# A minibinder against Shewanella oneidensis SO_3888

The target was the UPF0339 protein SO_3888 from Shewanella oneidensis.

Target sequence: MSGWYELSKSSNDQFKFVLKAGNGEVILTSELYTGKSGAMNGIESVQTNSPIEARYAKEVAKNDKPYFNLKAANHQIIGTSQMYSSTAARDNGIKSVMENGKTTTIKDLT

Starting binder sequence: MSEIEQYEAEYFRLANAYGYEGEDDRTAQLRSSLWSAIARYQMGEEDDEDALEEIREKLEAYAARVQ

Predicted complex (target, then binder):
Amino acid sequence: MSGWYELSKSSNDQFKFVLKAGNGEVILTSELYTGKSGAMNGIESVQTNSPIEARYAKEVAKNDKPYFNLKAANHQIIGTSQMYSSTAARDNGIKSVMENGKTTTIKDLT
Amino acid sequence: MSEIEQYEAEYFRLANAYGYEGEDDRTAQLRSSLWSAIARYQMGEEDDEDALEEIREKLEAYAARVQ
């Protein structure tokens, strides 16, 4: 079973989405959007950029844990991962987003 | 109110007051980087002082840019 996006409202009435793998694990979290149309455009951006390896920025948080951001061509962060225990786990997370990000399945929870 | 809750509240206050409309690319990148740090903290590592410090530093940088 392939992954899907879940679109929701945040606690402060802004929109966000997550990408879930087929087992339901959240593998990418979007930034916040003021409107639903912006969040839908964000999903489309993840769909377009997720197959492109060059759009993944491998990062290290201040606590030394690896994570990644998915970026659009203009370098804007369009999604962020969890913090991982190792670079191998982070790299597997990137593969998961590349495999699942092309999904057209969107659950609208708004 | 916990530290992460205070930082999230201030993020929303600043983003609602100054963000999105007319925002240049550098301001948008700072705001997005700040949200990424908040989201990472909330997704996993609780009570991580270094993660909270990262959020604080980015929040200060964003606030300085928009106010």

However plausible they seem, all the structures and binding effects here were computed, not measured.

## Binder helix 2 and its flanks

The first design put histidine in place of Tyr20, serine in place of Arg40 and valine in place of Glu54, and it impaired predicted binding. Binder Arg40 had hydrogen-bonded to target Tyr67 and lain against Met83, while binder Glu54 had bonded to the backbone of target Lys62. Binder Tyr20 had only grazed the surface. The mutant could not be placed reliably, perhaps because the shorter side chains gave up those contacts.

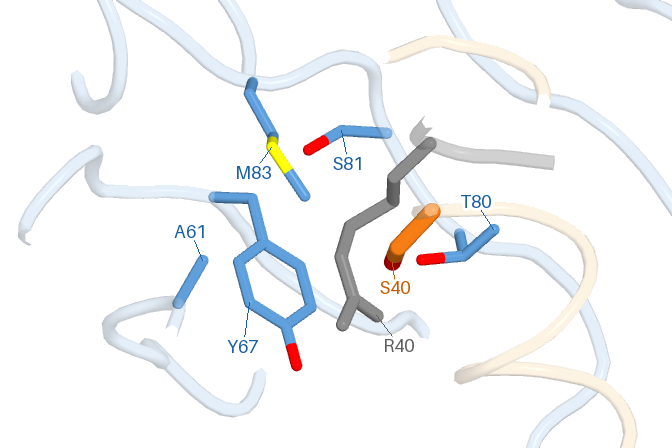
Serine in place of binder Arg40 near target Tyr67 and Met83, with the old side chain gray, the new one orange and target residues blue. The close-ups each come from a single predicted structure, whose polar contacts are dashed; the text follows the consensus of the predictions, so the two can differ.

With valine in place of Ser36, predicted affinity stayed about level with that of the incumbent, still the starting binder. Serine's hydrogen bonds to target Asn69 and Thr80 gave way to a nonpolar contact with target Ile77. The binder shifted, making some contacts and breaking others in what looked like an even trade. The mutation was not kept.

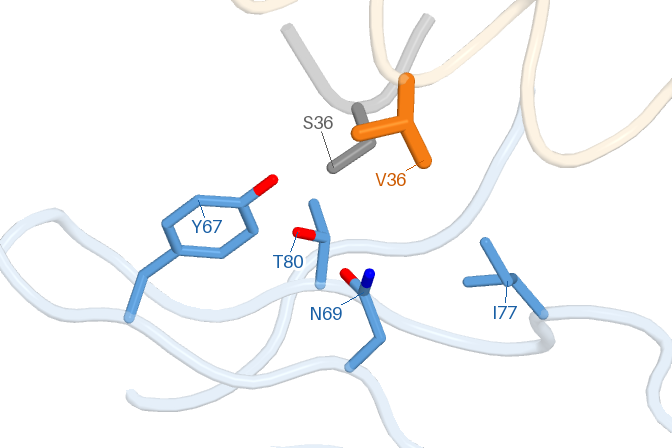
Valine in place of binder Ser36, beside target Asn69, Ile77 and Thr80.

The design with aspartate in place of Ser32, isoleucine in place of Arg40, tyrosine in place of Met43 and leucine in place of Glu45 was classed as affinity-reducing in the prediction. It gave no dependable pose. Binder Ser32 had hydrogen-bonded to target Glu31, which an aspartate might repel. But the mutations also disturbed the binder's contacts with target Tyr67 and Ser81 through Met83, so no single one could be blamed.

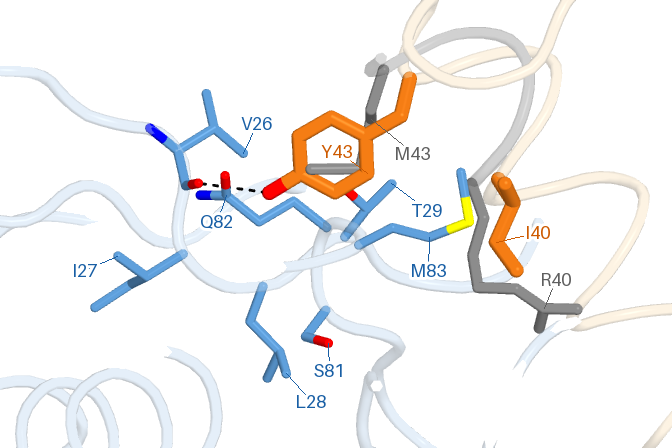
Tyrosine in place of binder Met43 and isoleucine in place of Arg40, with target Thr29, Ser81, Gln82 and Met83.

Methionine in place of Trp35 was worth a look because, on its own, it weakened predicted binding. The tryptophan had hydrogen-bonded to the backbone of target Ser30 and rested against Glu31 and Leu32. Methionine has neither the broad ring nor its NH donor, which may be why the binder found no clear seat.

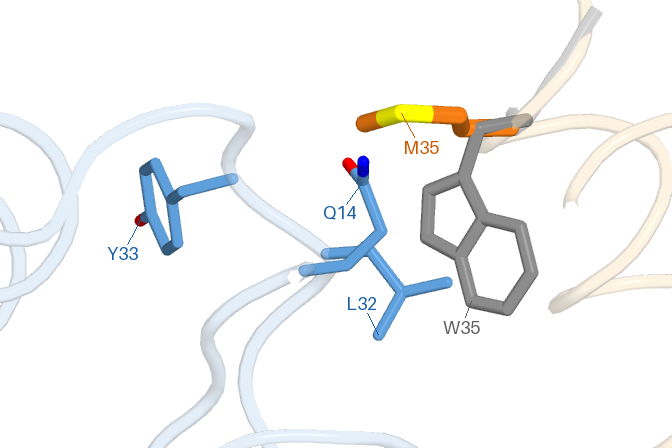
Methionine in place of binder Trp35, with the old binder superimposed on the new pose near target Gln14, Leu32 and Tyr33.

## Binder helix 3 and target Lys62

With tryptophan in place of Glu57, computed affinity fell below the incumbent's. The glutamate had formed a salt bridge with target Lys62, which a bulky neutral ring cannot reproduce. That loss plausibly explained why the pose became uncertain. The starting binder remained the incumbent.

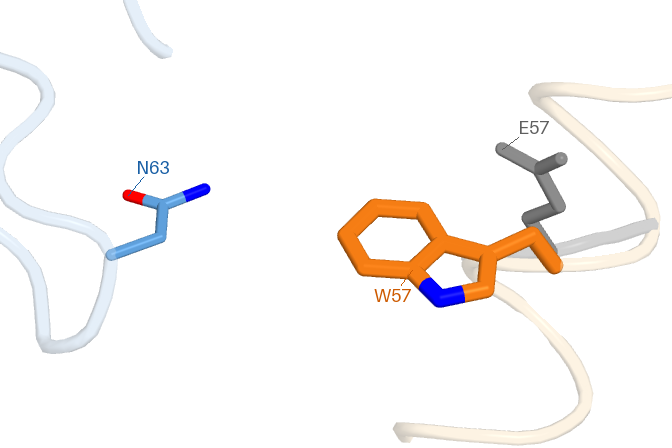
Tryptophan in place of binder Glu57 near target Asn63, with the old binder overlaid on the new pose.

## The face formed by binder helices 1 and 2

A design combining valine in place of Phe12, phenylalanine in place of Tyr20, valine in place of Ser36 and phenylalanine in place of Arg40 was predicted to be affinity-enhancing. In a shifted pose, binder Val12 sat against target Gln14, Leu32 and Thr34. Binder Val36 met target Thr80, Phe40 lay against target Tyr67 and Met83, and Phe20 only brushed target Gln76.

Elsewhere, binder Tyr11 gained a hydrogen bond to target Glu31 and binder Asn16 reached target Thr34, although binder Trp35 lost its backbone bond. The reshaped face apparently fitted better as a whole, and all four mutations were carried forward.

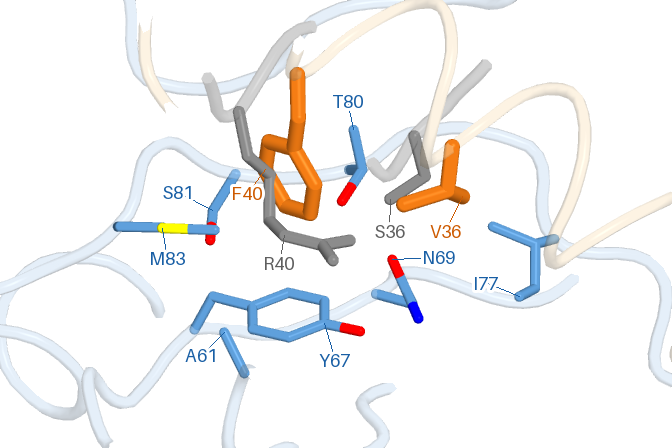
Phenylalanine in place of binder Arg40 and valine in place of Ser36, with target Tyr67, Ile77, Thr80 and Met83.

Aspartate in place of Asn16 improved modelled binding and was kept. Asparagine had simply touched target Thr34, whereas aspartate held that contact and added a hydrogen bond. The two side chains are nearly the same size, so the gain probably came from offering threonine a stronger acceptor.

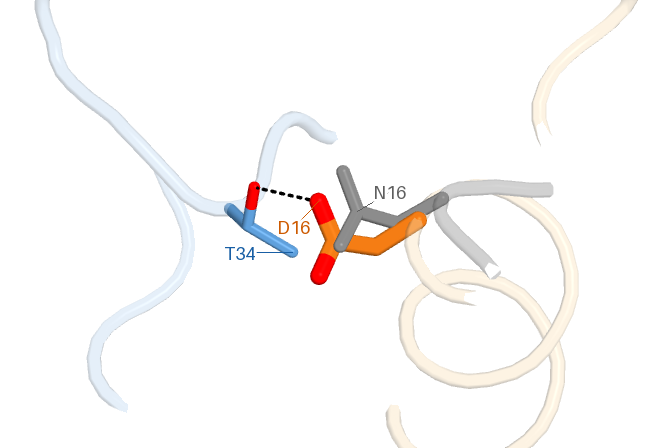
Aspartate in place of binder Asn16, beside target Thr34.

With valine in place of Glu8, tyrosine in place of Phe20 and arginine in place of Phe40, predicted affinity rose, giving a new incumbent. Binder Val8 only skimmed target Gln14 and Leu32, where glutamate had leaned on the leucine. The restored Tyr20 hydrogen-bonded to target Glu31, and Arg40 to target Thr80 and the Ser81 backbone. Binder Arg31 also gained a salt bridge to target Glu31, while binder Ser32 and Trp35 bonded to the backbone of target Ile77. This polar network may have supplied the gain, but the three mutations could not be credited separately.

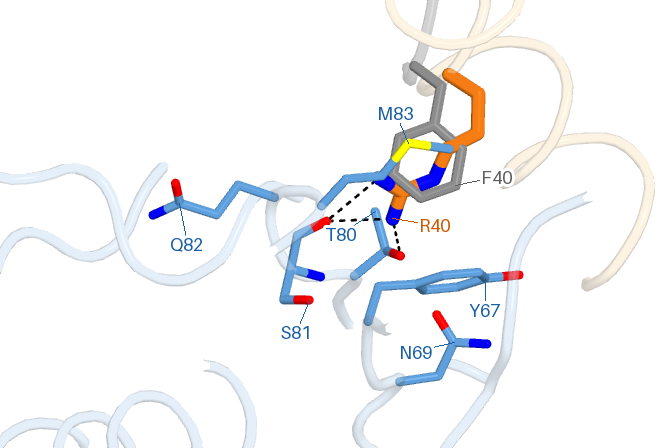
Arginine in place of binder Phe40, with target Tyr67, Thr80 and Ser81.

Leucine in place of Ala28 came out as slightly affinity-enhancing in the prediction and was retained. Alanine had made no lasting contact, whereas leucine reached target Gln76, presumably burying a little more surface.

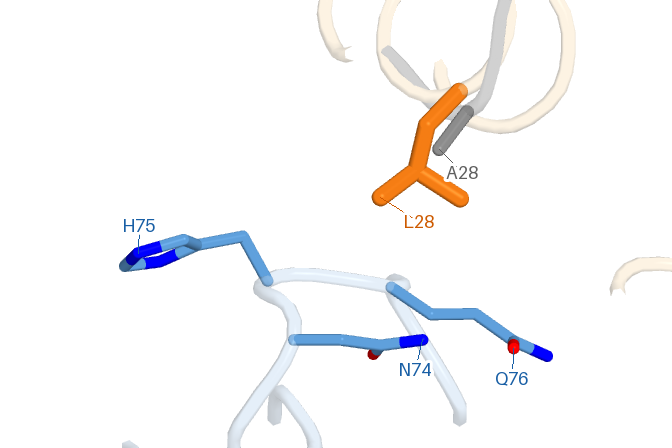
Leucine in place of binder Ala28, near target Asn74, His75 and Gln76.

Isoleucine in place of Val8 left predicted binding essentially unmoved. Both side chains rested on target Leu32, so the extra carbon seemed to find nothing useful to do. Valine stayed.

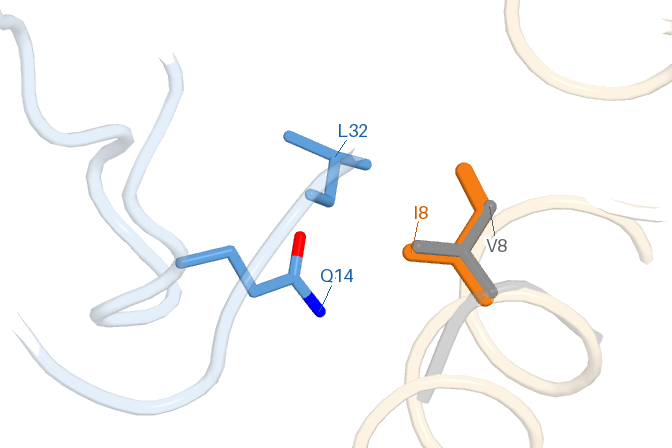
Isoleucine in place of binder Val8, beside target Gln14 and Leu32.

With glutamate in place of Val8, phenylalanine in place of Val12, alanine in place of Leu28 and serine in place of Val36, expected affinity dropped far below the incumbent's. No trustworthy pose emerged. The two valines on binder helix 1 had together covered target Leu32 through Thr34. On helix 2, Leu28 had met target Gln76, and Val36 target Ile77 and Thr80. Disrupting the packing of both helices at once was the likely cause. This discarded design differed from the start only by Asp16, suggesting that the aspartate needed the surrounding fit to be useful.

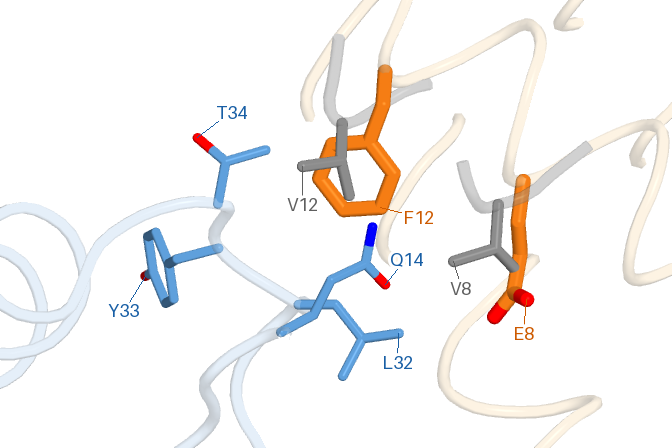
Phenylalanine in place of binder Val12 and glutamate in place of Val8, with target Gln14, Leu32, Tyr33 and Thr34.

## Binder helix 2 and the target's strands

Phenylalanine in place of Arg40, now made alone, was predicted to be slightly affinity-enhancing and joined the incumbent. Arginine's hydrogen bonds to target Thr80 and Ser81 disappeared, but the ring lay against target Tyr67 and Met83, and binder Met43 regained contact with target Thr29. Nonpolar packing seemed to suit this patch marginally better. By inference, the earlier gain that accompanied arginine owed more to binder Val8 or Tyr20.

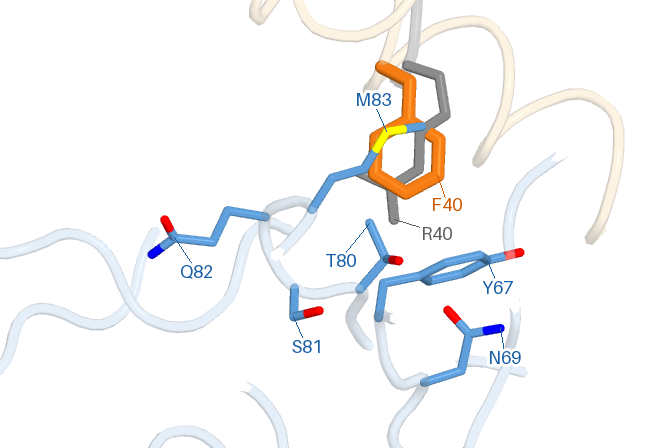
Phenylalanine in place of binder Arg40, with target Tyr67, Thr80, Ser81 and Met83.

A design with isoleucine in place of Val8, phenylalanine in place of Tyr20 and methionine in place of Trp35 severely impaired predicted binding and was dropped. Binder positions 8 and 20 kept their respective contacts with target Leu32 and Gln76. The tryptophan, however, had spanned target Ser30, Glu31 and Ile77 through Thr80, of which methionine reached only Glu31 and Ile77. Binder Tyr11 also lost its hydrogen bond, and binder Leu28 its hold on target His75 and Gln76.

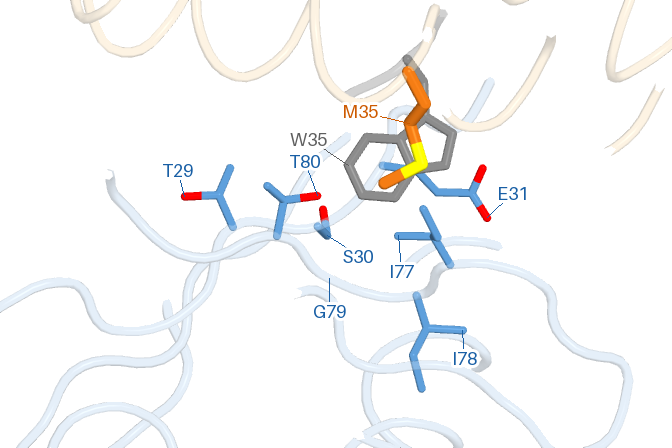
Methionine in place of binder Trp35, with target Ser30, Glu31 and Ile77 through Thr80.

With methionine in place of Trp35 as the only mutation, computed affinity decreased relative to the incumbent, which was retained. Methionine again reached only target Glu31 and Ile77, and binder Arg31 lost its salt bridge. A flexible chain apparently could not replace a flat ring bridging two stretches of the target. The steeper fall in the preceding design implicated its other mutations. Since binder Ile8 had been neutral earlier, the missing Tyr20 hydroxyl was the likelier culprit, though that residue's contacts did not show why.

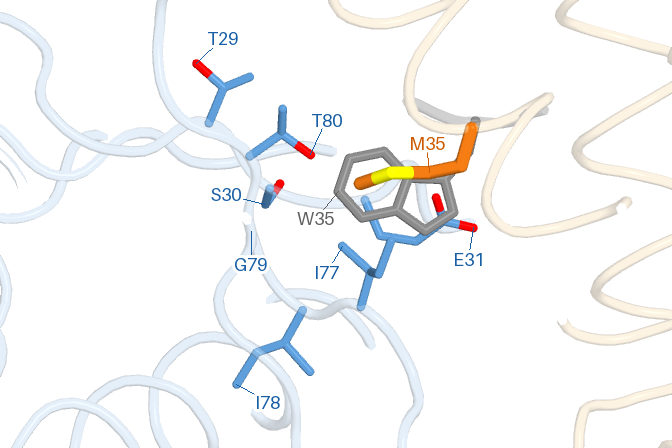
Methionine alone in place of binder Trp35, near target Ser30, Glu31, Ile77 and Gly79.

## The interface as a whole

The best design carried Val8, Val12, Asp16, Leu28, Val36 and Phe40 as its changes from the start. It was predicted to bind far better than the starting binder, with a confidently modelled interface.

Final binder sequence: MSEIEQYVAEYVRLADAYGYEGEDDRTLQLRSSLWVAIAFYQMGEEDDEDALEEIREKLEAYAARVQ

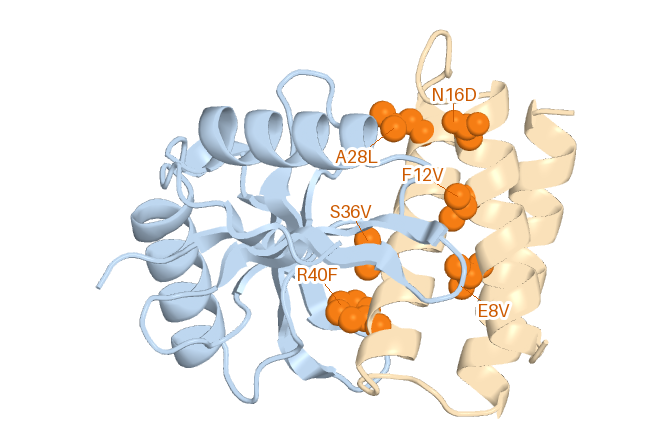
The final complex, with the target pale blue, the binder pale orange and the side chains that differ from the start as orange spheres.

The predictions favored a largely nonpolar face on binder helix 2, centered on Trp35 lying across target Ser30, Glu31 and Ile77 through Thr80. Phenylalanine at binder position 40, against target Tyr67 and Met83, and leucine at 28, against target His75 and Gln76, each added a little. Valine at 36 fitted against target Ile77 and Thr80, though it was neutral when introduced alone.

On binder helix 1, they favored compact aliphatic residues at 8 and 12 beside target Leu32, a preference drawn from combined mutations, and aspartate at 16 to bond with target Thr34. Binder Tyr11 and Arg31 supplied polar partners for target Glu31, and binder Glu54 paired with target Lys62.

The predictions argued against replacing binder Trp35 with a slimmer chain, exchanging binder Glu57 for a bulky aromatic, or undoing the packing of both helices together. More tentatively, they also argued for keeping the hydroxyl of binder Tyr20.